Researcher: This site on the potassium binding protein Kbp mixes charged side chains with hydrophobic ones, across a helix, strands and loops. How does an antibody Fv bury the greasy parts without stranding the charges?

The target: MGLFDFVKDAGEKILDAFAGNAHAQGTAIEDSLKKQGIPGADKVKVEVNGDKAVVTGEGLTQEEKEKILVAAGNIKGISSVDDKVVTDAPAANESDYYTVKSGDTLSAISKSVYGDANQYNKIFEANKPMLSHPDKIYPGQKLRIPQ

The starting design: VH: EVQLVESGGGLIQPGGSLRLSCVVSGFNINNYLMSWIRQAPGKGLEWVSVISVSGSTDYADSVKGRFTISRDSSQNTLYLQMNSLRAEDTAVYYCARLWLSKEAWGQGTLVTVSS VL: DIQMTQSPSPLSASVGDRVTITCQASQDIGSYLNWYQQKPGKAPKLLIHDTDTLQAGVPSRFSGSGSGTDFTFTISSLQPEDIATYYCQQRYDYPWTFGGGTKVEIK

Modeller: We can compare substitutions step by step, numbering sequentially along each chain. All structures and outcomes here are predictions, with no binding measurements behind them.

Researcher: VH Ser101 hydrogen-bonds to target Asp96 through both backbone and side chain. After VH Ser101His, how well does the Fv bind?

Modeller: Probably less well, by the prediction, so serine stays. Histidine packs against Asp96 and keeps a hydrogen bond, but the backbone bond disappears. Its rigid ring may fit awkwardly.

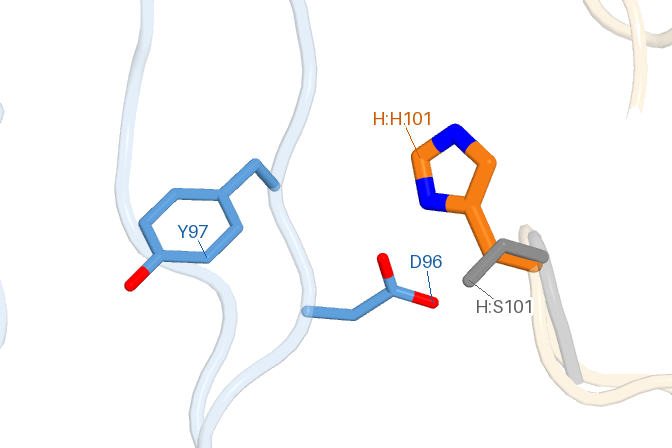
VH Ser101His beside target Asp96 and Tyr97, with the old side chain gray, the new one orange and the target blue. In every panel, a dashed line is a polar contact in that particular model; a bond that most other predictions lack is treated as absent in the text.

Researcher: VL Gly30 has no steady target contact. Does VL Gly30Leu make the association less stable?

Modeller: No, it is predicted to become more stable, and this becomes the running best. Leucine only grazes target Gly103, which explains little. Replacing glycine may also steady the loop.

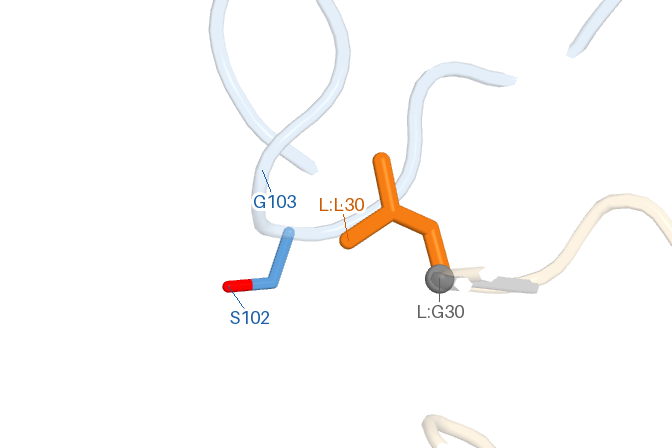
VL Gly30Leu near target Ser102 and Gly103.

Researcher: VH Leu33 rests against target Tyr114 and Gly115. Would VH Leu33Phe help or hurt?

Modeller: Hurt badly, in the model, so leucine stays. No reliable binding arrangement emerges. Perhaps there is no room for a ring so close to the target backbone.

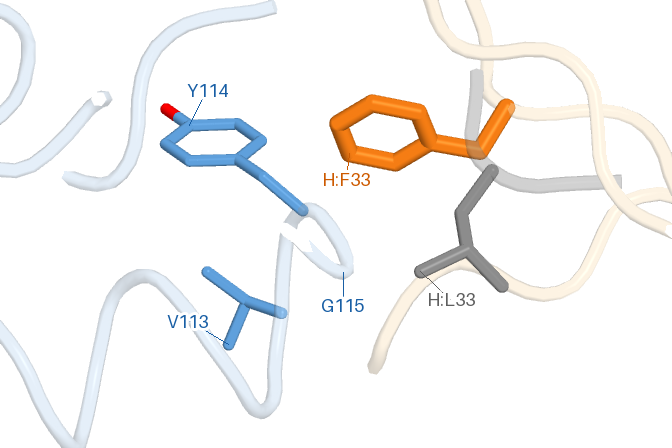
VH Leu33Phe with target Val113, Tyr114 and Gly115.

Researcher: VL Ser31 packs against target Lys101. How is binding after VL Ser31Thr?

Modeller: Predicted to be about the same, so serine stays. Threonine packs there too. VL Asp50 gains a hydrogen bond to target Tyr98 and a salt bridge to Lys101, without evident benefit.

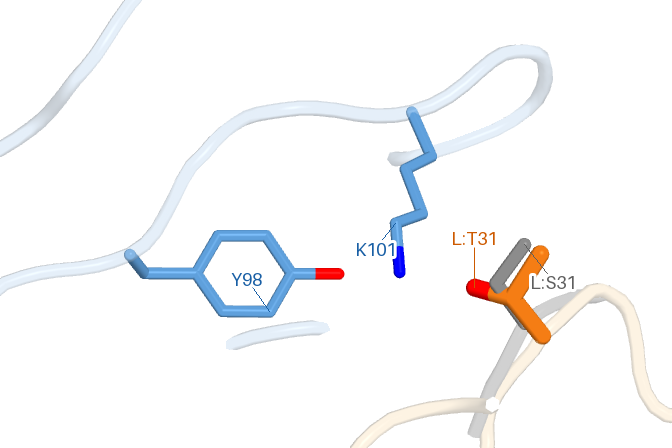
VL Ser31Thr beside target Tyr98 and Lys101.

Researcher: VH Asp58 makes no lasting contact with the target. Does VH Asp58Tyr destabilize the complex?

Modeller: No, predicted stability rises, and it joins the running best. Tyrosine hydrogen-bonds to target Asp116, and VH Ser52 now does too. A longer, neutral donor plausibly suits that carboxylate better than another negative charge.

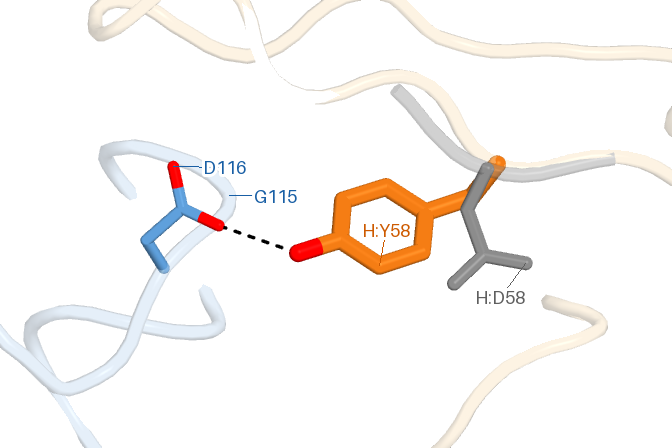
VH Asp58Tyr near target Gly115 and Asp116.

Researcher: VL Ser31 touches target Lys101, while VL Tyr32 packs on target Ala108 and Ser112 and hydrogen-bonds to Asp104 and the Ile109 backbone. Would VL Ser31Asp + VL Tyr32Lys help or hurt?

Modeller: They are predicted to hurt greatly, and neither is kept. Both hydrogen-bond to target Tyr98, and salt bridges form from Asp31 to Lys101 and from Lys32 to Asp104. However, Asp31 lies near the like-charged Asp104, and the ring against the helix is gone. Either could outweigh the new pairs.

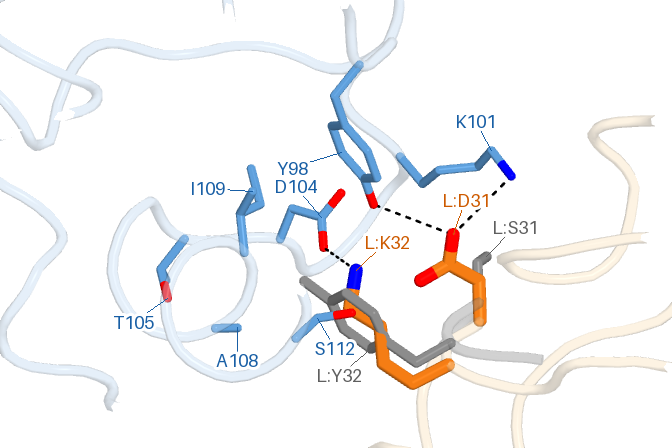
VL Ser31Asp + VL Tyr32Lys among target Tyr98, Lys101, Asp104, Thr105, Ala108, Ile109 and Ser112.

Researcher: VL Asp93 forms a salt bridge with target Lys111. How well does the Fv bind after VL Asp93Trp?

Modeller: About as well, the model suggests, so aspartate stays. Tryptophan finds no steady contact. VL Tyr94 stops packing on Lys111, while VL Tyr92 gains a backbone hydrogen bond to it. The bridge seems dispensable.

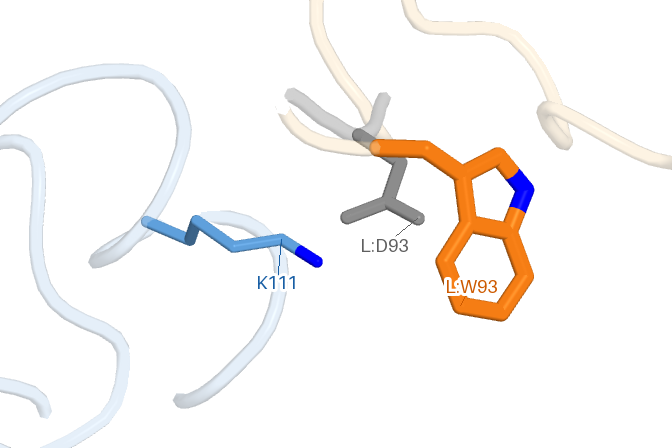
VL Asp93Trp beside target Lys111.

Researcher: VL Arg91 just brushes target Ser112. Does VL Arg91Lys weaken the association?

Modeller: No, computed stability is about the same, and arginine stays. Lysine hydrogen-bonds to the Ser112 backbone, which may only repay the cost of shedding water.

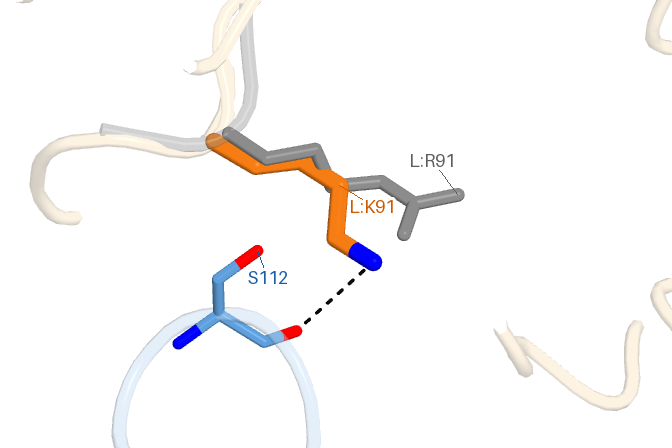
VL Arg91Lys beside target Ser112.

Researcher: Back to VH Ser101 and its hydrogen bonds to target Asp96. Would VH Ser101Thr help or hurt?

Modeller: Neither, really, in the prediction, so it is not kept. Threonine preserves the bonds and adds packing on Asp96, while VL Asp50 again picks up bonds to target Tyr98 and Lys101. A similar hydroxyl seems to do a similar job.

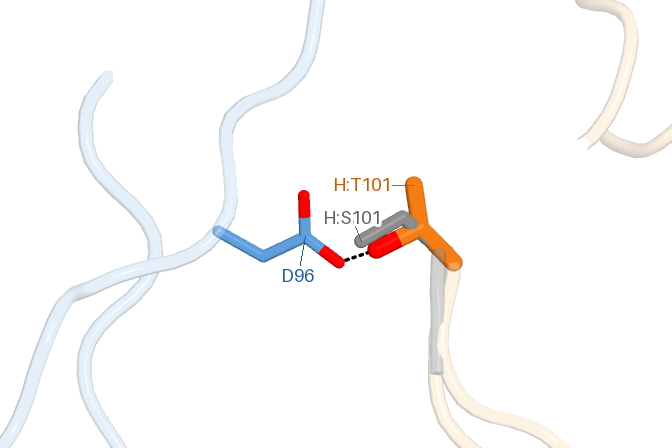
VH Ser101Thr beside target Asp96.

Researcher: VL Tyr32 still lies against the target helix and bonds to Asp104. How is binding after VL Tyr32Val alone?

Modeller: Predicted to be far weaker, so tyrosine stays. Valine scarcely reaches target Ser112, and a new hydrogen bond from VL Thr53 to target Lys101 does not compensate. Valine is hydrophobic but probably too short to cover this surface.

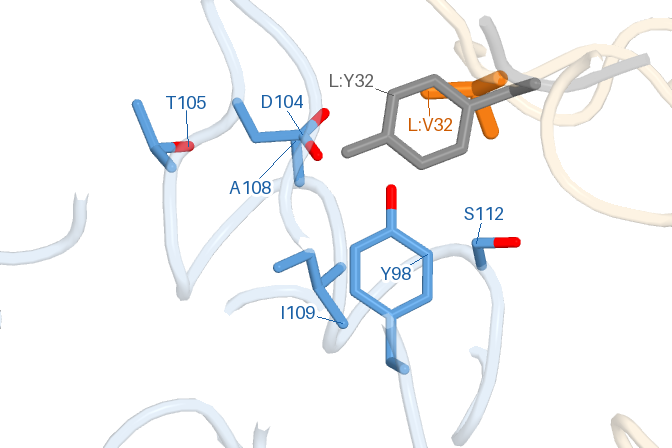
VL Tyr32Val with target Tyr98, Asp104, Thr105, Ala108, Ile109 and Ser112.

Researcher: VH Leu100 packs against target Asp96, Val113 and Ile145, and VL Trp96 lightly touches target Lys111 and Ser112. Does VH Leu100Ala + VL Trp96Asp make the association less stable?

Modeller: Yes, much less in the prediction, and both are dropped. The model cannot place the Fv with confidence. Lost hydrophobic packing or a buried charge could be responsible, and this step cannot separate them.

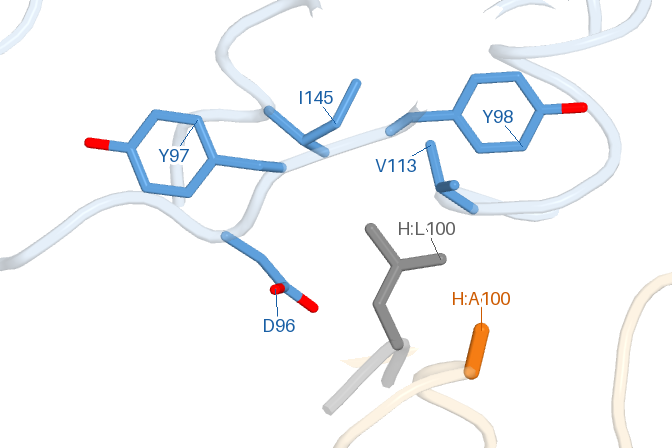
VH Leu100Ala with target Asp96, Tyr97, Tyr98, Val113 and Ile145.

Researcher: VH Ser52 sits against target Gly115 and hydrogen-bonds to Asp116. Would VH Ser52Lys help or hurt?

Modeller: It is expected to hurt severely, so serine stays. Lysine touches both and bonds to the Gly115 backbone, but forms no salt bridge. VL Tyr94 and Trp96 gain packing on Gly115 while VH Leu33 loses it, and VH Val53 loses its packing and backbone bond with target Tyr114. The long side chain probably pries this region apart.

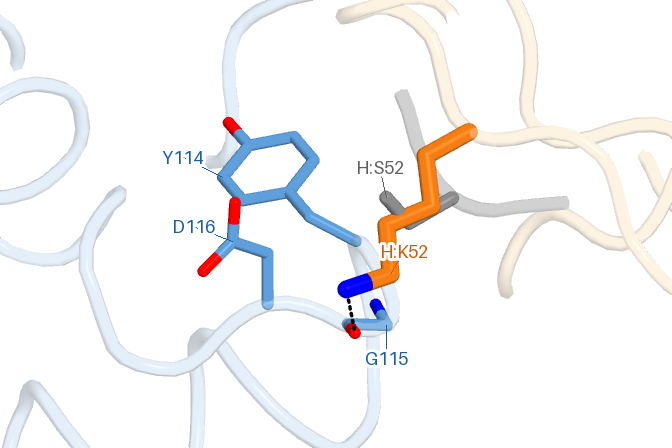
VH Ser52Lys with target Tyr114, Gly115 and Asp116.

Researcher: VH Leu98 has no steady target contact, and VH Ser101 bonds to target Asp96. How is binding after VH Leu98Phe + VH Ser101Met?

Modeller: Probably unchanged, by the prediction, and neither is kept. Neither new residue holds a target contact. VH Lys102 now packs and forms a salt bridge with Asp96, perhaps replacing serine's bonds, and VL Asp50 bonds to target Tyr98.

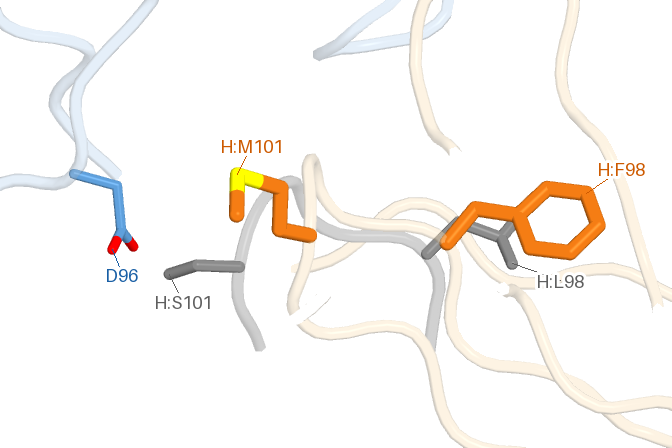
VH Leu98Phe + VH Ser101Met near target Asp96.

Researcher: VL Asp50 packs on target Tyr98 and makes a backbone hydrogen bond to Lys101. Does VL Asp50Thr destabilize the complex?

Modeller: No, modelled stability barely moves, and aspartate stays. Threonine packs on both without that bond, while VH Trp99 gains contact with target Val113 and VH Leu100 with Tyr98. The charge appears unnecessary.

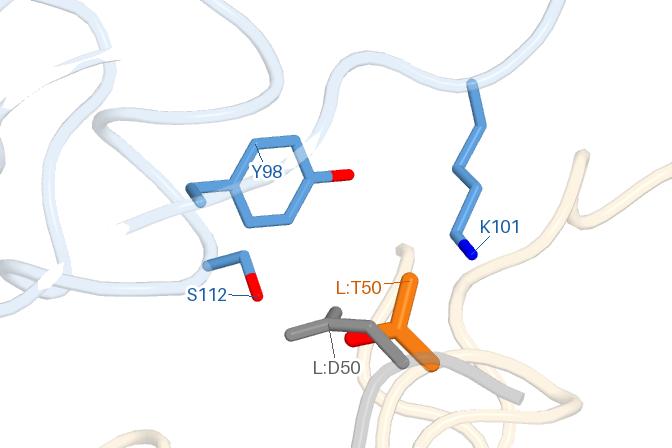
VL Asp50Thr with target Tyr98, Lys101 and Ser112.

Researcher: VH Trp99 covers target Asp96, Tyr114, Ile145, Pro146 and Gln147, and VL Tyr32 packs on the helix while bonding to Asp104 and the Ile109 backbone. Would VH Trp99Phe + VL Tyr32Phe help or hurt?

Modeller: Help, the model predicts, and both enter the running best. Phe99 trades Pro146 for Val113. Phe32 gives up the hydrogen bonds but packs on target Tyr98, Ala108, Ile109 and Ser112. VH Lys102 also bonds to the target Glu94 backbone. The rings may fit more snugly, though neither can be credited alone.

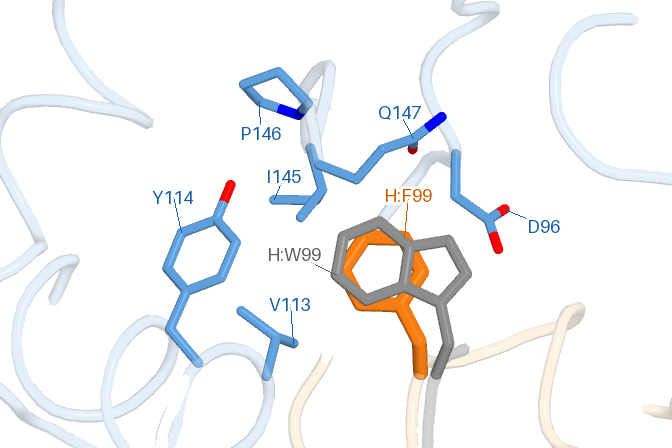
VH Trp99Phe with target Asp96, Val113, Tyr114, Ile145, Pro146 and Gln147.

Researcher: Which design is best overall?

Modeller: That one, with VH Asp58Tyr + VH Trp99Phe + VL Gly30Leu + VL Tyr32Phe. It is predicted to bind far better than the start, with a confidently modelled interface.

Its sequence: VH: EVQLVESGGGLIQPGGSLRLSCVVSGFNINNYLMSWIRQAPGKGLEWVSVISVSGSTYYADSVKGRFTISRDSSQNTLYLQMNSLRAEDTAVYYCARLFLSKEAWGQGTLVTVSS VL: DIQMTQSPSPLSASVGDRVTITCQASQDILSFLNWYQQKPGKAPKLLIHDTDTLQAGVPSRFSGSGSGTDFTFTISSLQPEDIATYYCQQRYDYPWTFGGGTKVEIK

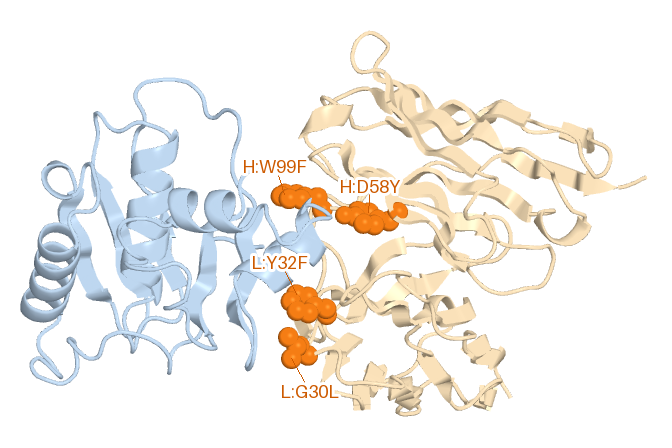
The final complex, with the target pale blue, the Fv pale orange and side chains that differ from the start as orange spheres.

Researcher: What does this target want from a binder?

Modeller: The predictions favor hydrophobic packing supported by neutral hydrogen-bond donors. That means VH Phe99 and Leu100 over target Val113 and Ile145, and an aromatic ring at VL 32 against the helix, where the hydroxyl seems optional. VH Ser52, Ser54 and Tyr58 bond to target Asp116, while VH Leu33 and Val53 hold Tyr114. Leucine is preferred to glycine at VL 30, and serine or threonine suits VH 101.

They disfavor phenylalanine at VH 33, lysine at VH 52, histidine at VH 101, losing the ring at VL 32, and shrinking VH Leu100 while charging VL 96. No step that adds a salt bridge improves predicted binding, so close fit appears to matter more here than pairing every charge.